The surface this nanobody covers is made of a stretch of helix, neighbouring strands and nearby loops on its target, a beta-lactamase-inhibitor-like PepSY-like domain-containing protein.

The target's sequence is: MKKIILSAAFLAFAGMTAVNASEVKSPVAITVKQDSTTKTPVELKDLPEAVKTTLQSEPVKAWTPTAASLVTNADKTQYYEIEVKKDAETAAIKIGVDGKIIQ

The starting nanobody's sequence is: QVQLQESGGGLVQAGGSLRLSCAASRSDYIILQTNWYRQPPGMQRELVATITSSGSTNYADSVKGRFTISRDRARNTVYLQMNSLKPEDTGVYYCNAFVKLRGQRGLGYYWGQGTQVTVSS

Modelled complex:
């Protein structure tokens, strides 16, 4: 048994002077934040060994890391986003804390 | 969304040949490295062949000399030519490719849906 309470409620507060009998209950507007993902810069030398191993392995080793960030999702799961370059091309690759490349 | 599509599977008698193909669903995806895996009935998925971005190839011992992986860059397609097929080659064959999205920063692995290969005696 699973119920989903979808409350797309919004509340407009009317600035009312001396109103006490008008109690049509306006629902409170709830603004749900769409994204609470954070990114924190990380030095390349401080990356986990599993991530460093992946960066030194095919197929990623053809790309040169230039920057890294630790990404923390809203559900607190984490991964590393590694900026890389090869010749004139730049890219970003997501690597889990366990060194697995994720999509 | 990147989708890889395998094709070329089917039923073949032992000693026969099949050619599998793996292609990206869109032309703005560049396939850089491709692995072919297979999953025999009731067994774990195993690596069969790899072609790297530079064109180097590697094969599982069980298929060396019988299978050849190759790439057509113009068609953005990777092939697995399977010759001298044996019943033990039966399984679902998956391509797994490292892909760069043209004009985007994304770089990573993608999987196909699999194609069945059945080798009868």
């Amino acid at each position: 048994m699973k119920k989903i309470i979808l409350s797309a409620a919004f509340l407009a507060f009317a600035g009312m002077t001396a109103v006490n009998a008008s109690e049509v209950k306006s629902p409170v507007a709830i603004t749900v934040k769409q994204d609470s993902t954070t990114k924190t810069p990380v030095e390349l030398k401080d990356l986990p060994e599993a991530v460093k191993t992946t960066l030194q392995s095919e197929p990623v080793k053809a790309w040169t890391p230039t920057a890294a960030s630790l990404v923390t999702n809203a559900d607190k799961t984490q991964y590393y986003e590694i900026e890389v370059k090869k010749d004139a091309e730049t890219a970003a690759i997501k690597i889990g804390v366990d060194g697995k490349i994720i999509q | 969304q990147v989708q890889l599509q395998e094709s070329g599977g089917g039923l073949v008698q032992a000693g026969g040949s099949l050619r599998l193909s793996c292609a990206a669903s869109r032309s703005d995806y560049i396939i850089l490295q491709t692995n072919w895996y297979r999953q025999p009935p009731g067994m774990q998925r195993e690596l069969v062949a790899t072609i790297t971005s530079s064109g180097s190839t590697n094969y599982a011992d069980s298929v060396k000399g019988r299978f050849t992986i190759s790439r057509d860059r113009a068609r953005n397609t990777v092939y697995l030519q399977m010759n001298s097929l044996k019943p033990e080659d039966t399984g679902v064959y998956y391509c797994n490719a490292f892909v760069k999205l043209r004009g985007q920063r994304g770089l990573g692995y993608y999987w196909g849906q699999g194609t069945q290969v059945t080798v009868s005696s």

Residues are numbered sequentially along each chain, not by an antibody scheme. All structures and changes in binding are computed predictions, unconfirmed by measurement. Each variant is built on and compared with the current lead, the best design so far.

How does glycine 108 to tryptophan, in the binder's CDR3 loop, rate as a modification? Very harmful to predicted binding. Gly108 only grazes target Ile101, and the variant has no reliably modelled pose. The position may lack room for a side chain, or need glycine's backbone freedom.

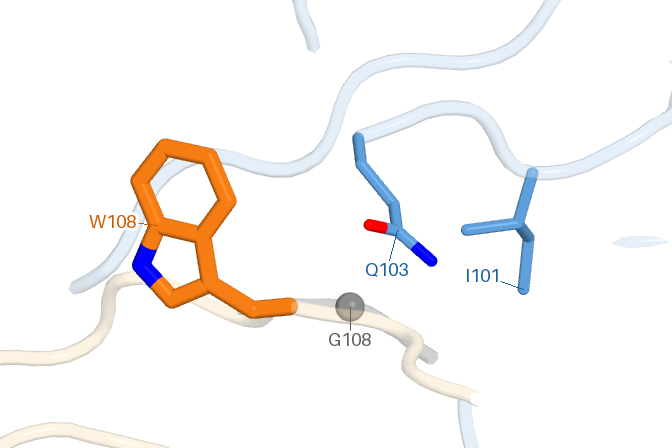
Glycine 108 to tryptophan is overlaid on the earlier pose near target Ile101 and Gln103, with the old residue gray, the new orange and the target's blue. Only one of the repeated predictions is pictured each time, with dashes for its possible hydrogen bonds; a bond that most other predictions lack is treated as absent in the text.

Does binding go up, down or stay flat with tyrosine 109 to threonine? Up, by prediction, and this becomes the current lead. Threonine keeps the contact with target Pro59, gives up Ile101 and adds a backbone hydrogen bond to Gln103. Elsewhere some packing is lost, while binder Gln33 and Tyr37 gain hydrogen bonds to target Lys86 and Glu58, respectively. The benefit may come from this wider rearrangement.

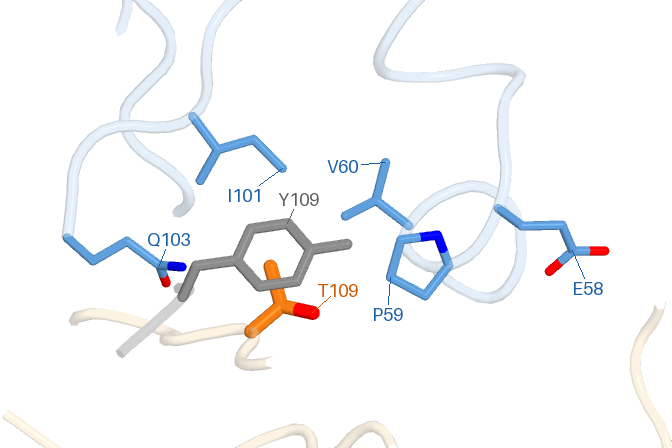
Tyrosine 109 to threonine is shown with target Glu58, Pro59, Val60, Ile101 and Gln103.

Would tyrosine 110 to histidine be worth keeping? No, predicted binding falls sharply. Tyr110 rests against target Gln103, and with histidine no dependable complex emerges. The smaller, more polar ring may pack less well.

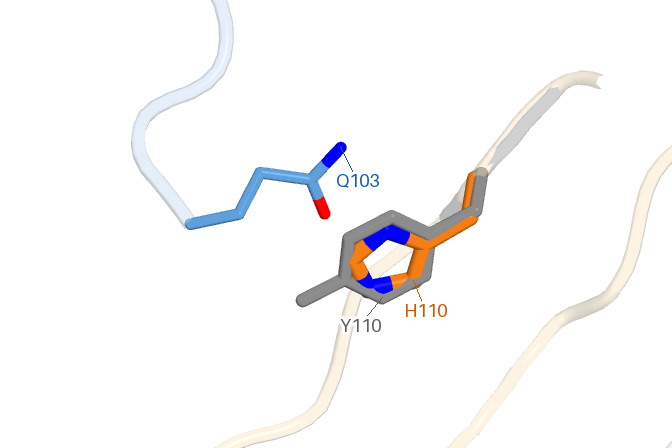
Tyrosine 110 to histidine is overlaid on the earlier pose beside target Gln103.

Is binding lower or higher after glycine 106 to leucine? Much lower, as modelled. Gly106 lightly brushes target Ala92, and the variant cannot be placed with confidence. So slight a contact does not explain the loss.

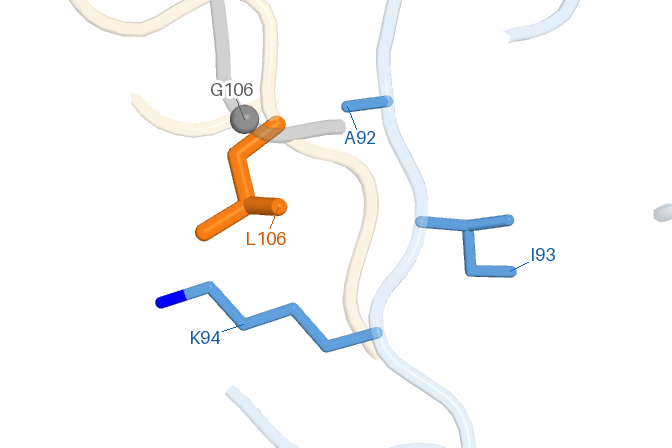
Glycine 106 to leucine is shown with target Ala92, Ile93 and Lys94.

How would isoleucine 30 to arginine, in CDR1, change the interaction? It is predicted to weaken it greatly. Ile30 makes no consistent contact with the target, yet the variant lacks a reliable pose. The contacts offer no explanation, though a charged side chain might disturb the loop itself.

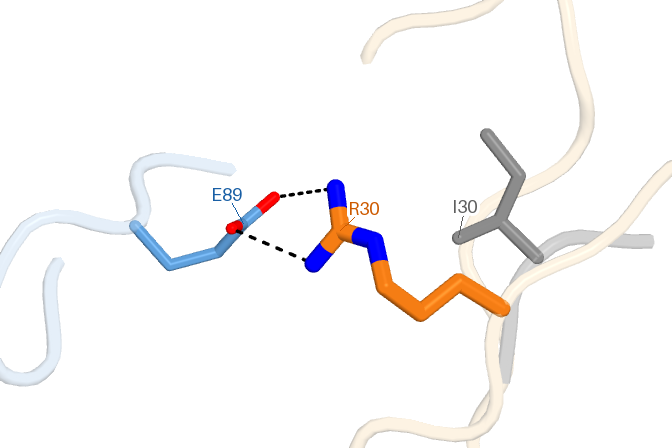
Isoleucine 30 to arginine is shown with target Glu89.

Is combining asparagine 96 to glutamate, threonine 109 to phenylalanine and tyrosine 110 to asparagine a downgrade? Yes, a predicted downgrade. Binder position 96 loses its contact with target Pro59, and position 110 now only skims Gln103, although Phe109 picks up Ile101. The pose shifts, restoring earlier packing but breaking the hydrogen bonds to target Lys86 and Glu58. No single mutation can be blamed.

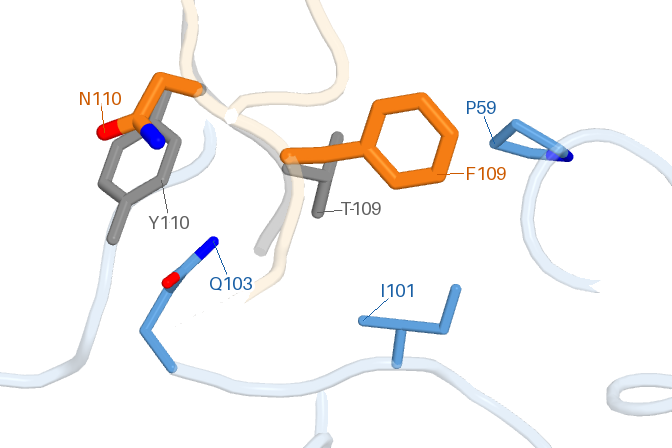
Threonine 109 to phenylalanine and tyrosine 110 to asparagine appear near target Pro59, Ile101 and Gln103, with the old binder overlaid on the new pose.

How does lysine 100 to leucine, in CDR3, rate? Highly beneficial to predicted binding, and it joins Thr109 in the current lead. Lysine hydrogen-bonds to the backbone of target Thr90, whereas leucine lies against Trp63 and Glu89. A nonpolar side chain plausibly suits the tryptophan ring better. As the pose shifts, binder Phe98 gains target Val60 and Ile93, while binder Leu32 leaves Trp63 and the hydrogen bonds to Lys86 and Glu58 disappear.

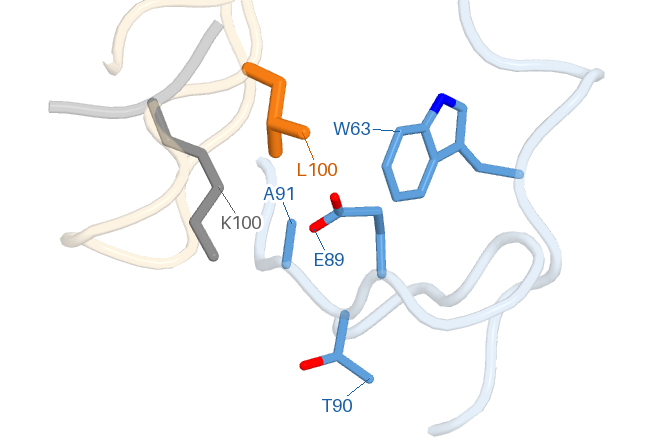
Lysine 100 to leucine is shown with target Trp63, Glu89, Thr90 and Ala91.

Up, down or flat: what follows from phenylalanine 98 to valine, arginine 102 to lysine and arginine 105 to glycine together? Predicted binding goes far down, with no trustworthy pose. In the current lead, Phe98 covers target Pro59, Val60 and Ile93, Arg102 forms a salt bridge with target Glu89, and Arg105 hydrogen-bonds to target Thr90 and Ala92. Disturbing any of these could contribute.

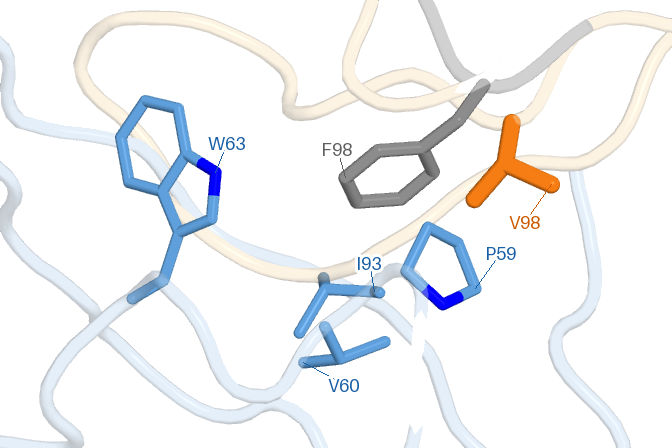
Phenylalanine 98 to valine is overlaid on the earlier pose among target Pro59, Val60, Trp63 and Ile93.

If threonine 109 to aspartate were adopted, would it be worth keeping? No, computed binding declines steeply. Thr109 makes a backbone hydrogen bond to target Gln103, and the variant has no dependable placement. A negative charge may be poorly tolerated near the target's nonpolar Ile101.

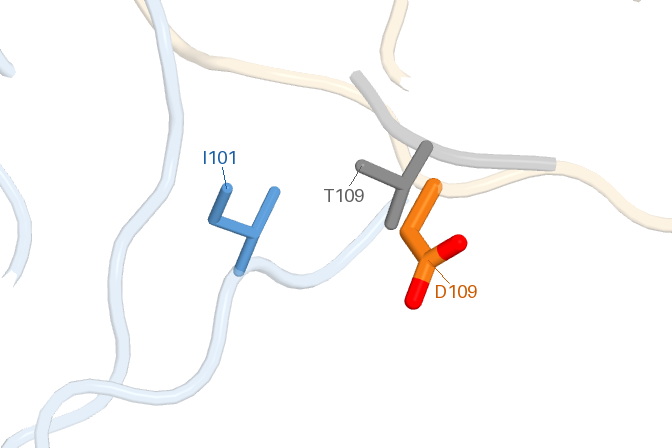
Threonine 109 to aspartate is overlaid on the earlier pose beside target Ile101.

Is binding lower or higher after phenylalanine 98 to glycine? Far lower, by prediction, and the pose becomes uncertain. This mutation alone removes the ring lying on target Pro59, Val60 and Ile93, which suggests that covering this hydrophobic patch anchors the binder.

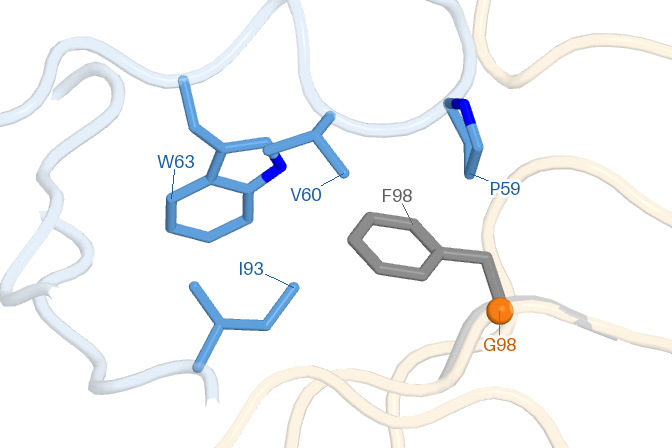
Phenylalanine 98 to glycine is overlaid on the earlier pose among target Pro59, Val60, Trp63 and Ile93.

How would glycine 108 to threonine change the interaction? It is expected to weaken it severely. Glycine's light touch on target Ile101 gives way to an unreliable pose. Threonine is much smaller than tryptophan, so even modest bulk or lost flexibility seems costly here.

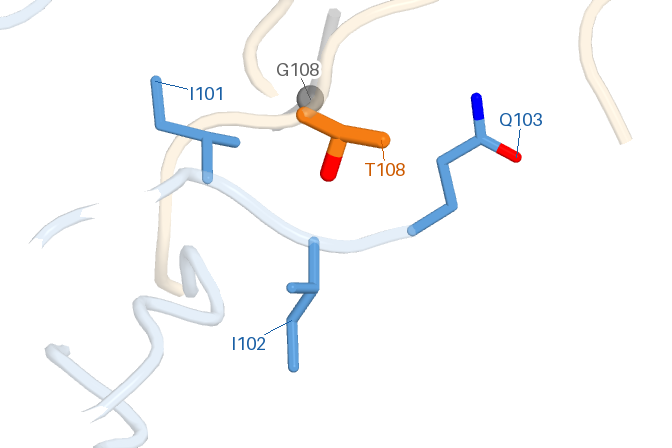
Glycine 108 to threonine is overlaid on the earlier pose near target Ile101, Ile102 and Gln103.

With Leu100 now in the binder, is tyrosine 110 to histidine a downgrade? Yes, again a large predicted one. Tyr110 still leans on target Gln103, and histidine again yields no convincing complex, so the preference for tyrosine holds in both backgrounds.

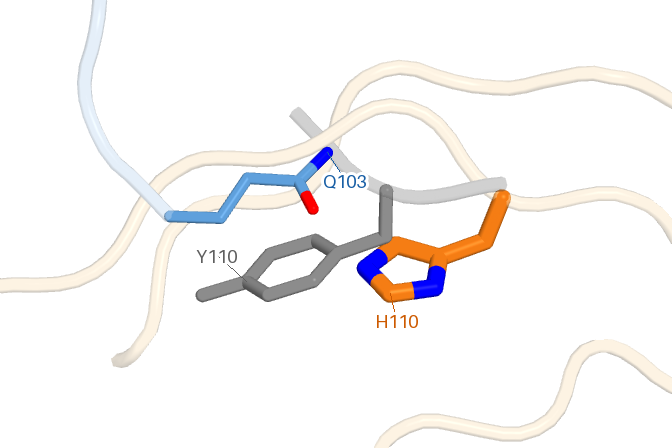
Tyrosine 110 to histidine is shown with target Gln103.

How do the binder mutations glycine 103 to leucine, glycine 106 to leucine and threonine 109 to tyrosine rate together? Beneficial to predicted binding, and all three enter the current lead. The restored Tyr109 contacts target Pro59 and Ile101 while keeping the backbone hydrogen bond to Gln103. Binder Leu103 makes no lasting contact, Leu106 only brushes target Ala91 and Ala92, and binder Phe98 and Arg105 lose their respective contacts with Val60 and Thr90.

The tyrosine's packing is a plausible contributor but is not isolated. Since Leu106 alone fares badly earlier, and threonine earlier beats tyrosine, both positions appear to depend on their surroundings.

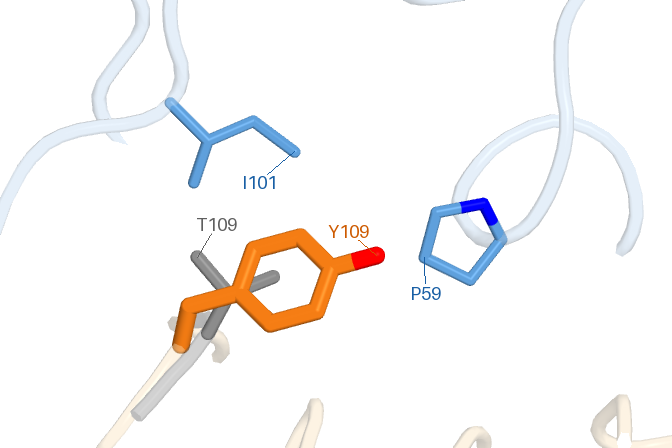
Threonine 109 to tyrosine is shown with target Pro59 and Ile101.

Does binding go up, down or stay flat with tyrosine 109 to phenylalanine? Flat, as modelled, so the current lead stands. The ring still meets target Pro59 and Ile101, though the bond to Gln103 and binder Leu100's contact with Trp63 are lost. The hydroxyl seems dispensable.

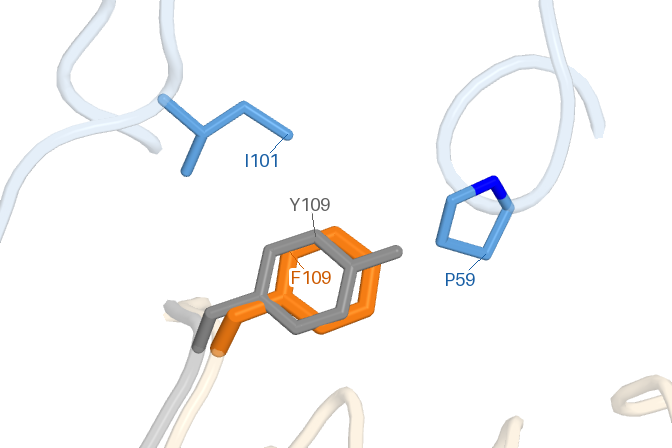
Tyrosine 109 to phenylalanine is shown with target Pro59 and Ile101.

Would glutamine 33 to threonine, in CDR1, be worth keeping? Not especially; predicted binding barely changes, and glutamine stays. Either residue sits against target Pro59, so the shorter side chain apparently suffices.

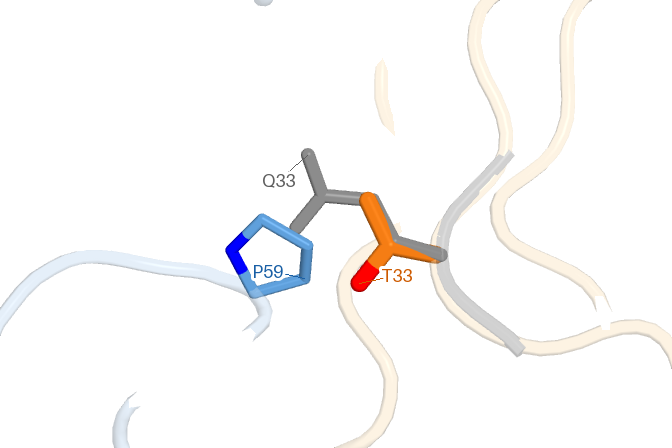
Glutamine 33 to threonine appears beside target Pro59, with the old binder overlaid on the new pose.

Is binding lower or higher after leucine 107 to isoleucine? Neither; it is computed to be essentially the same, and leucine stays. Both hydrophobic isomers nestle against target Trp63, Ala91 and Ile93 and pair backbone to backbone with Ala92. Contacts regained elsewhere, with target Trp63, Val60 and Thr90, bring no clear advantage.

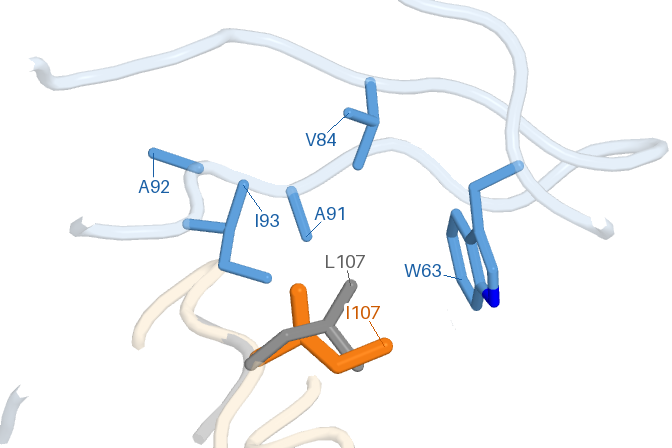
Leucine 107 to isoleucine is shown with target Trp63, Val84, Ala91, Ala92 and Ile93.

How would arginine 105 to histidine change the interaction? Hardly at all, by prediction, so arginine remains. Histidine adds hydrogen bonding to target Thr90 and keeps the backbone pairing with Ala92. That pairing needs no particular side chain, which may explain the tolerance.

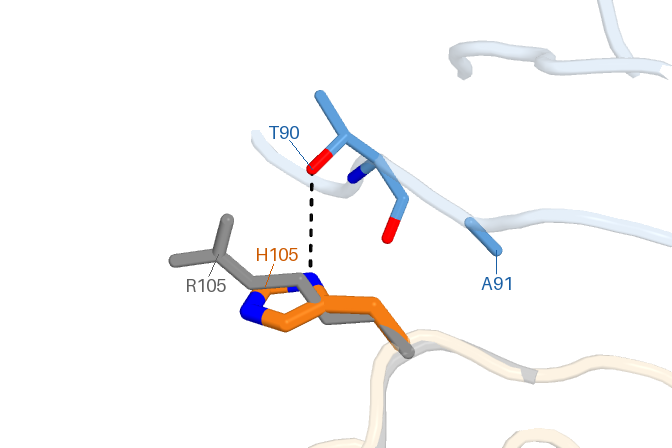
Arginine 105 to histidine is shown with target Thr90 and Ala91.

The best design overall carries lysine 100 to leucine, glycine 103 to leucine and glycine 106 to leucine, with position 109 back at tyrosine. It is predicted to bind far better than the start, through a confidently modelled interface.

Its sequence is: QVQLQESGGGLVQAGGSLRLSCAASRSDYIILQTNWYRQPPGMQRELVATITSSGSTNYADSVKGRFTISRDRARNTVYLQMNSLKPEDTGVYYCNAFVLLRLQRLLGYYWGQGTQVTVSS

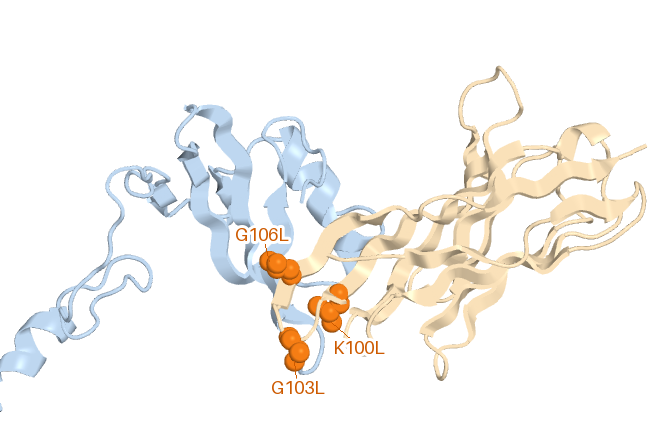
The whole final complex shows the target in pale blue and the binder in pale orange, with side chains that differ from the start as orange spheres.

Against this target, the predictions favor a CDR3 that lays hydrophobic side chains across the helix and strand. Binder Phe98 covers target Pro59 and Ile93, leucine at 100 meets target Trp63, and leucine or isoleucine at 107 meets target Trp63, Ala91 and Ile93. Polar contacts accompany this core: the backbones of binder positions 105 and 107 pair with target Ala92, and binder Arg102 forms a salt bridge with target Glu89, though its contribution is never tested alone.

The predictions also favor glycine at binder position 108 and tyrosine at 110, against target Gln103. Position 109 accepts tyrosine, phenylalanine or, in some backgrounds, threonine. They argue against stripping the ring from 98, adding a side chain at 108, or placing aspartate at 109, histidine at 110 or arginine at 30. Leucine at 106 is supported only alongside the final design's other changes.